The starting design is a 92-residue minibinder that lies against its target, the ligand binding domain-containing AsnC/Lrp transcription regulator from Gammaproteobacteria, by way of a strand and a helix. All structures and binding outcomes described here are computed predictions, not measurements.

Target sequence: MALLDGTKLNCGVTVFVSIRTNQHTAAWLKKFASVVTDFPEVVEFYRMSGETDYLLRVVVPDIAAYDNFYQRLIEAVDLSDVSSSFAMEQIKYTTSLPLNYA

Starting design: QFFLQFRRRKSNGKIAFYVYFRNGDDGRLYYVEVYVAYRRRYRRDDHTDDHTDDHTDDHNVHRAYRYVMRRFTYYYNYAKNYHYLRYHRLHQ

Computed backbone of the complex, before any changes:
């Protein structure tokens, strides 16, 4: 039986990881994207405009799991500036798109 | 209303770790900043115990990371418990 109890699927920590890099070659980007995509903790991965180059949404059960994820990330890719902001409260969440799109 | 950030910056042969924590309602800022030399810059004659600049910068980087992450974990748990208590009171 699948354990699909949403309250027990506790990925209780959501972290937005902002990444700046001084490496802007196509080869580096391809490697970086491949590496990040293989992390199951990374549920969203964006290339950003502005001062941040990339944004990851990371979901883990606790800070110890974040610690493990973080160390694996910095070992796999040479990153110059990594900033993690932790979601303290989810005020709204939906998977529905506004109906005026459809 | 907590500001909470964990940051690692690598530049100029150094790695810096930062934790910033602000309780938004009273405005007090708590922080930890640790700087560690990077790229195996062996400091043979720094006149200190060589365990701080021994044979790999990775050991010192790891120790700094552990310290900062421990401090970060404390602030995260404090902020998380504060939000839980607010939610619980609202449902009385």
């Amino acid at each position: 039986m699948a354990l699909l109890d949403g309250t027990k699927l506790n990925c209780g920590v959501t972290v937005f990881v902002s990444i700046r890099t001084n490496q802007h070659t196509a080869a580096w980007l391809k490697k970086f994207a491949s590496v990040v995509t293989d992390f199951p903790e990374v549920v969203e991965f964006y290339r950003m405009s502005g001062e941040t180059d990339y944004l990851l949404r990371v979901v883990v059960p606790d800070i110890a799991a974040y610690d493990n994820f973080y160390q694996r990330l910095i070992e796999a890719v040479d990153l110059s500036d990594v900033s993690s902001s932790f979601a303290m409260e989810q005020i709204k969440y939906t998977t529905s798109l506004p109906l005026n799109y459809a | 209303q907590f500001f909470l950030q964990f940051r690692r910056r690598k530049s100029n042969g150094k790695i810096a770790f930062y934790v910033y924590f602000r309780n938004g309602d009273d405005g007090r800022l708590y922080y930890v900043e640790v700087y560690v030399a990077y790229r195996r810059r062996y400091r043979r004659d720094d006149h200190t115990d060589d365990h701080t600049d021994d044979h790999t910068d990775d050991h010192n980087v790891h120790r700094a990371y552990r310290y900062v992450m421990r401090r970060f974990t404390y602030y995260y748990n404090y902020a998380k418990n504060y939000h839980y208590l607010r939610y619980h009171r609202l449902h009385q």

The binder's first strand pairs with the target, with backbone hydrogen bonds running from its Phe6, Arg8 and Lys10 to target Ser84, Val82 and Ser80. Binder Arg7 and Lys10 form salt bridges with target Asp81 and Asp78. Along the binder's helix, Tyr65, Met69, Phe72, Thr73 and Tyr76 cover a largely hydrophobic target surface that includes Ile63, Tyr66, Tyr70, Phe86 and Met88. Each variant is made from, and compared with, the best design so far, called the reference.

The mutation F6Y, in the binder's first strand, is expected to hurt. Phe6 rests against target Tyr70, and the added hydroxyl may be hard to accommodate there. The variant cannot be placed reliably on the target, however, so no new contacts support that inference.

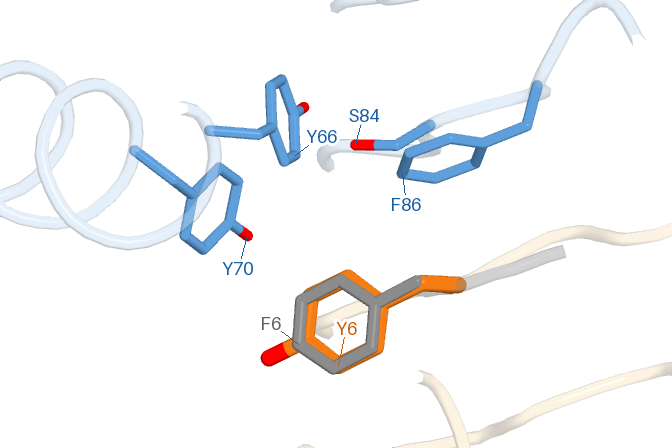
F6Y beside target Tyr66, Tyr70, Ser84 and Phe86, with the old side chain in gray, the new one in orange and target residues in blue. The close-ups each come from a single predicted structure, whose polar contacts are dashed; the description keeps to bonds found in a majority of the models.

H83L, in the binder's helix, is favored by the calculation. The histidine has no lasting contact with the target, whereas leucine lies against Met88 and Glu89 in a target loop. Nonpolar contact with the methionine plausibly outweighs the packing lost between binder Lys10 and target Ser80. This variant becomes the reference.

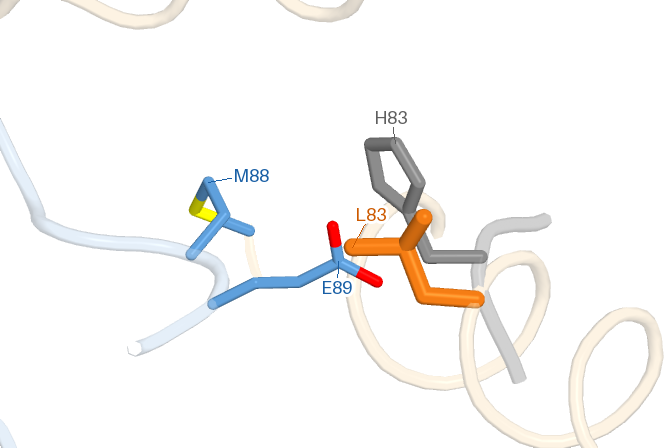
H83L with target Met88 and Glu89.

With R8M, in the first strand, predicted binding is essentially unchanged. Arginine contacts target Tyr70 and Ile74 and donates a hydrogen bond to the backbone of Leu79. Methionine gives these up, but keeps the backbone bond to target Val82 and settles against that residue, perhaps in compensation. The reference keeps Arg8.

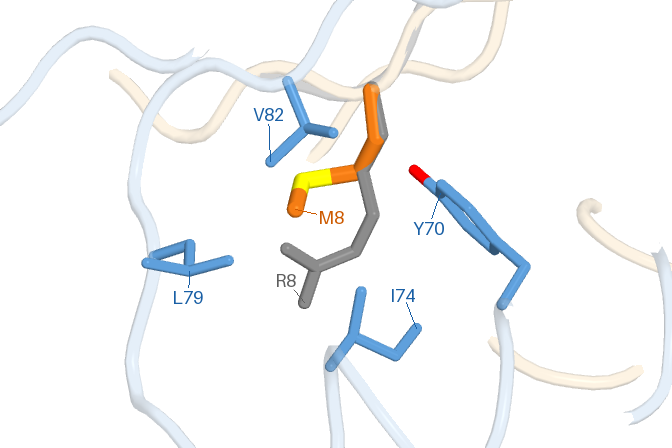
R8M among target Tyr70, Ile74, Leu79 and Val82.

The pair R8M/K10R is computed to be neutral and is not adopted. Here binder Met8 touches target Ile74 as well as Val82. Binder Arg10 preserves the lysine's salt bridge to target Asp78 and backbone bond to Ser80, and it supplies a hydrogen bond to the Leu79 backbone like the one lost at position 8.

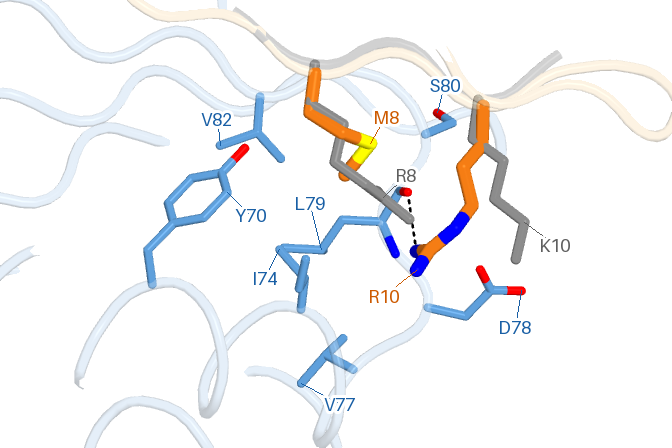
R8M/K10R with target residues including Ile74, Asp78, Leu79 and Val82.

Y31T, in the binder's third strand, is expected neither to help nor to hurt. Neither tyrosine nor threonine makes a persistent contact with the target, which fits the lack of effect. The reference retains Tyr31.

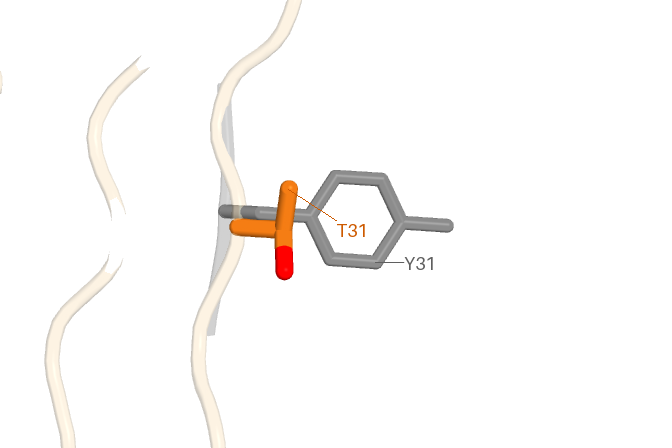
Y31T, with no target residue near enough to be drawn.

For F6W/F72W, which enlarges a ring on both the strand and the helix, predicted binding is weaker. Binder Trp6 keeps its contact with target Tyr70 and spreads onto Tyr66, Ser84 and Phe86, while binder Trp72 meets target Phe86 as the phenylalanine does. Binder Leu4 and Gln5 gain contacts too, but binder Met69 loses target Tyr66. The larger rings may crowd the interface despite touching more of it, though neither can be blamed alone.

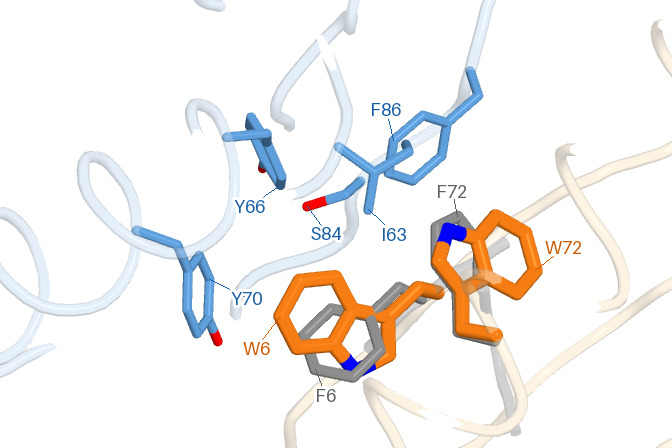
F6W/F72W with target Ile63, Tyr66, Tyr70, Ser84 and Phe86.

The helix mutations Y76D/Y87K are strongly disfavored by the calculation, which yields no dependable placement of the binder. In the reference, Tyr76 covers target Ile63, Phe86 and Met88, whereas Tyr87 only grazes target Ala2. The likelier cause is therefore Y76D, which offers a short, charged side chain to a hydrophobic patch.

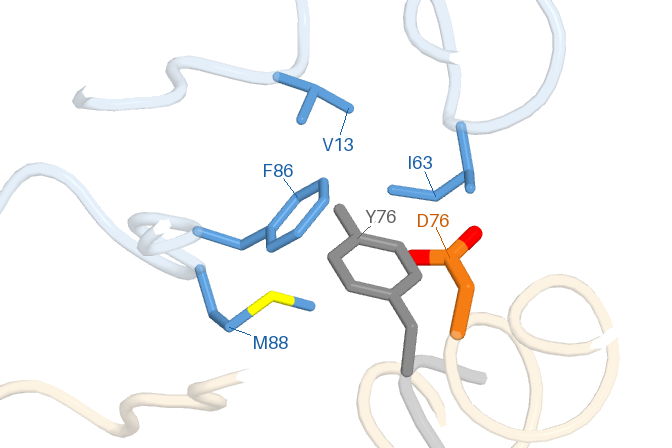
Y76D with target Val13, Ile63, Phe86 and Met88.

L4I/R9N, in the first strand, leaves predicted binding about where it was. Binder Leu4 only brushes the target, while isoleucine rests on target Met88. Binder Asn9 trades the arginine's packing against target Asp81 for hydrogen bonds to that residue and the Ser80 backbone. These exchanges bring no evident net gain and are not kept.

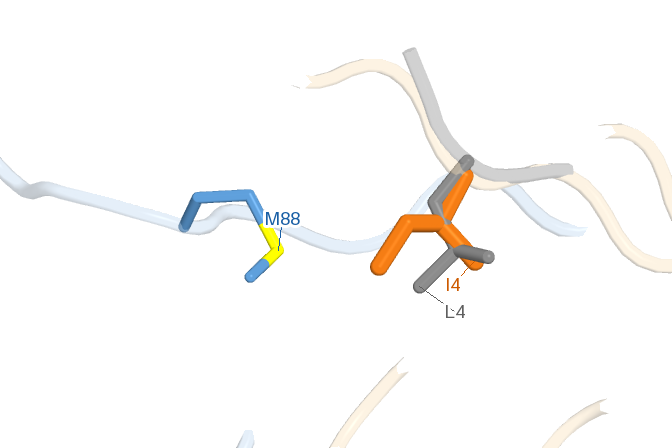
L4I next to target Met88.

R8I/Y67I is computed to be unfavorable. Binder Ile8 keeps the strand pairing and touches target Tyr70 and Val82, but lacks the arginine's contacts with Ile74 and Leu79. Since methionine loses those without penalty, isoleucine's branched shape may be the difficulty. Position 67 of the binder's helix makes no stable target contact before or after, although an effect on the binder's own fold remains possible.

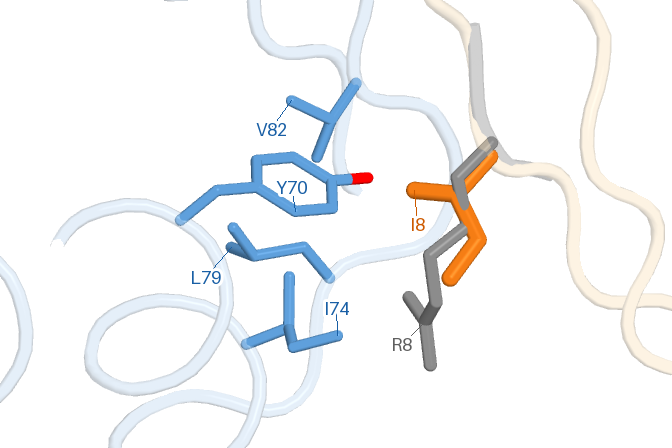
R8I with target Tyr70, Ile74, Leu79 and Val82.

Predicted binding is much weaker with the helix mutations M69K/Y76H, and the variant's position on the target is uncertain. In the reference, Met69 lies against target Tyr66, and Tyr76 against target Ile63, Phe86 and Met88. A charged lysine and a smaller, more polar histidine probably suit this surface poorly, though their effects cannot be separated.

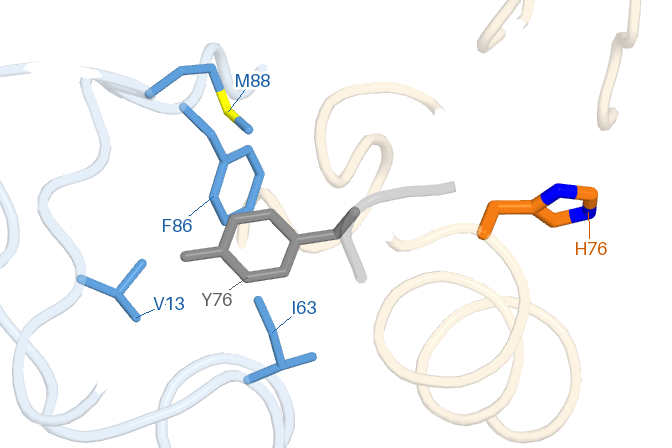
Y76H, laid onto the reference's pose, with target Val13, Ile63, Phe86 and Met88.

F6Y/L83I is expected to hurt greatly. Binder Tyr6 still meets target Tyr70 and Ser84, and binder Ile83 still meets target Met88 and Glu89, so the local contacts do not explain the size of the loss. Elsewhere, binder Arg9 and Met69 lose their packing against target Asp81 and Tyr66, respectively. F6Y, already disfavored alone, probably contributes.

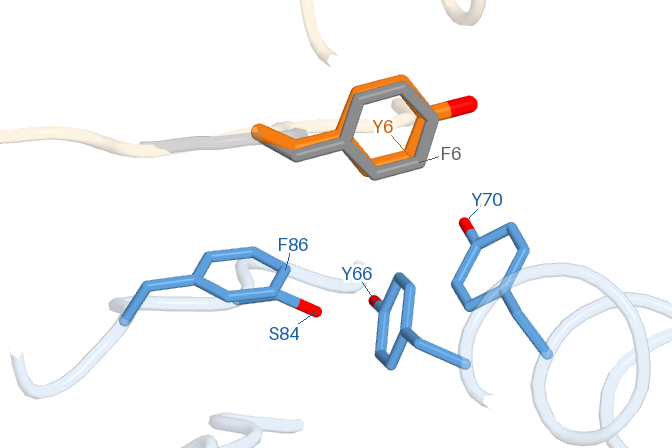
F6Y with target Tyr66, Tyr70, Ser84 and Phe86.

Y42D/F72L is strongly favored by the calculation. On the binder's helix, Phe72 contacts target Phe86, whereas leucine reaches both Phe86 and Tyr66. Binder Leu4 now packs against target Phe86 and forms a backbone hydrogen bond with it, extending the strand pairing. Target Met88 gains packing from binder Phe2 and loses it from binder Lys80.

The smaller leucine may let the strand and helix settle more snugly around target Phe86. Binder position 42 lies in a loop with no sustained target contact in either form, so F72L is the likelier cause, but no variant isolates it. Both mutations join H83L in the new reference.

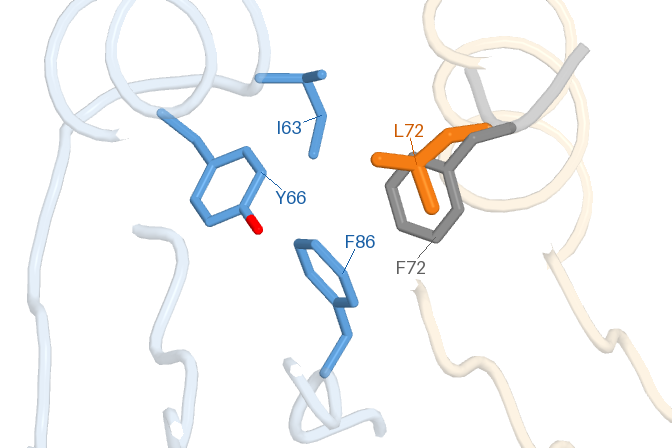
F72L with target Ile63, Tyr66 and Phe86.

The strand mutations L4F/R8I are computed to be highly unfavorable. Binder Phe4 touches target Phe86 but loses the leucine's backbone bond to it and its contact with Met88, while binder Ile8 again lacks target Ile74 and Leu79. Binder Phe2 also leaves target Met88 as binder Lys80 returns to it, and binder Leu83 and Arg86 lose target Glu89. The bulky ring may pry up that end of the strand, adding to any cost of isoleucine.

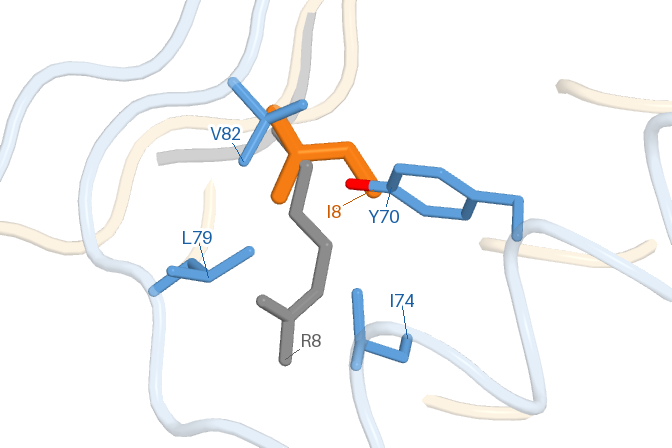
R8I beside target Tyr70, Ile74, Leu79 and Val82.

On its own, K10R makes no appreciable difference to predicted binding. Both residues form the salt bridge to target Asp78 and the backbone bond to Ser80, suggesting that either positive side chain serves. Lysine stays in the reference.

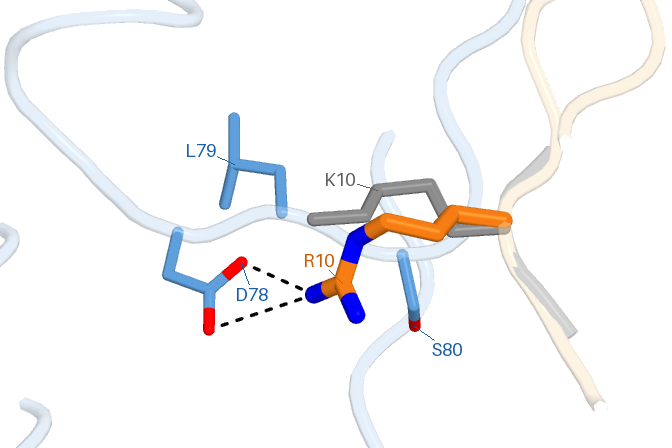
K10R with target Asp78, Leu79 and Ser80.

The calculation disfavors R8F. Phenylalanine keeps the backbone bond to target Val82 and leans on that residue, but loses the arginine's contacts with target Tyr70, Ile74 and Leu79. The neutral R8M shows the same pattern, so contacts alone do not explain the result. A rigid ring may fit less easily than a flexible chain.

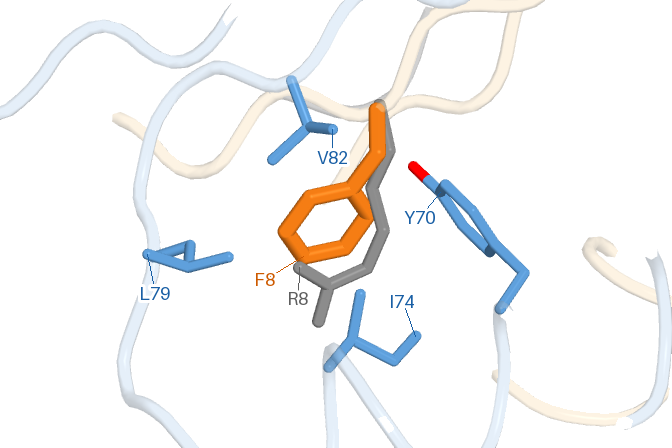
R8F with target Tyr70, Ile74, Leu79 and Val82.

F2Q/R66Y weakens predicted binding. In the binder's N-terminal loop, glutamine only skims target Met88, which Phe2 covers, and binder Leu4 loses that contact too. On the helix, tyrosine gives up the arginine's salt bridge to target Asp67 and scarcely reaches Gln71. Either mutation could be responsible.

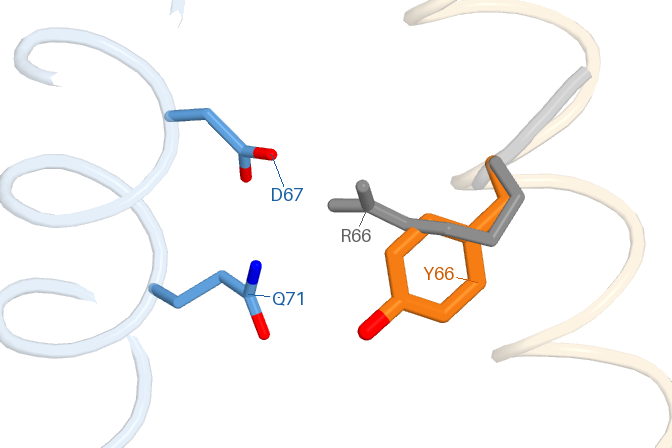
R66Y with target Asp67 and Gln71.

R66K is computed to be neutral and is not retained. Lysine keeps the positive charge but makes no lasting target contact, so the salt bridge to target Asp67 appears dispensable. This points tentatively to lost packing at target Met88 as the problem in F2Q/R66Y, although removing the charge might also matter.

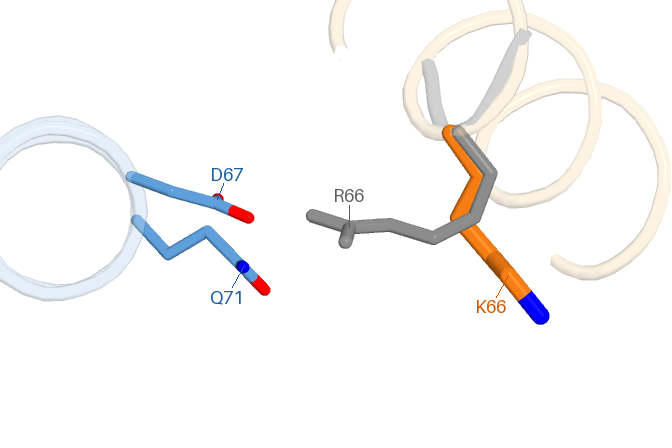
R66K with target Asp67 and Gln71.

The best design overall carries Y42D/F72L/H83L. Its predicted binding is much stronger than that of the starting design, and its interface is modelled with confidence.

Final design: QFFLQFRRRKSNGKIAFYVYFRNGDDGRLYYVEVYVAYRRRDRRDDHTDDHTDDHTDDHNVHRAYRYVMRRLTYYYNYAKNYLYLRYHRLHQ

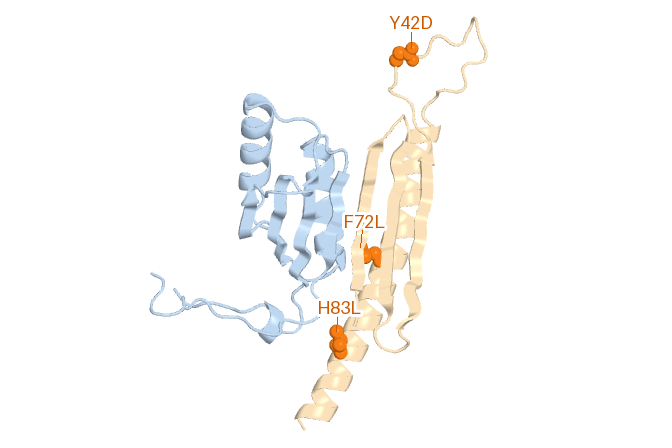
The whole final complex, with the target in pale blue, the binder in pale orange and the side chains changed by Y42D/F72L/H83L as orange spheres.

Against this target, the predictions favor a binder strand whose positions 4, 6, 8 and 10 pair with the target backbone from Phe86 to Ser80. Leucine or isoleucine suits position 4, with isoleucine tried only before the pairing extends, and phenylalanine suits position 6. Position 8 prefers a long, flexible side chain such as arginine or methionine, and either lysine or arginine at position 10 can face target Asp78.

Beside the strand, the predictions favor well-fitted hydrophobic cover: binder Met69 and Leu72 on target Tyr66, binder Tyr76 across target Ile63, Phe86 and Met88, and binder Phe2 and Leu83 around target Met88. The changes to avoid, several of them seen only in paired mutations, are charged or small polar residues at binder positions 69 and 76, tyrosine at 6, tryptophan at 6 and 72, phenylalanine at 4, and a branched or aromatic side chain at 8.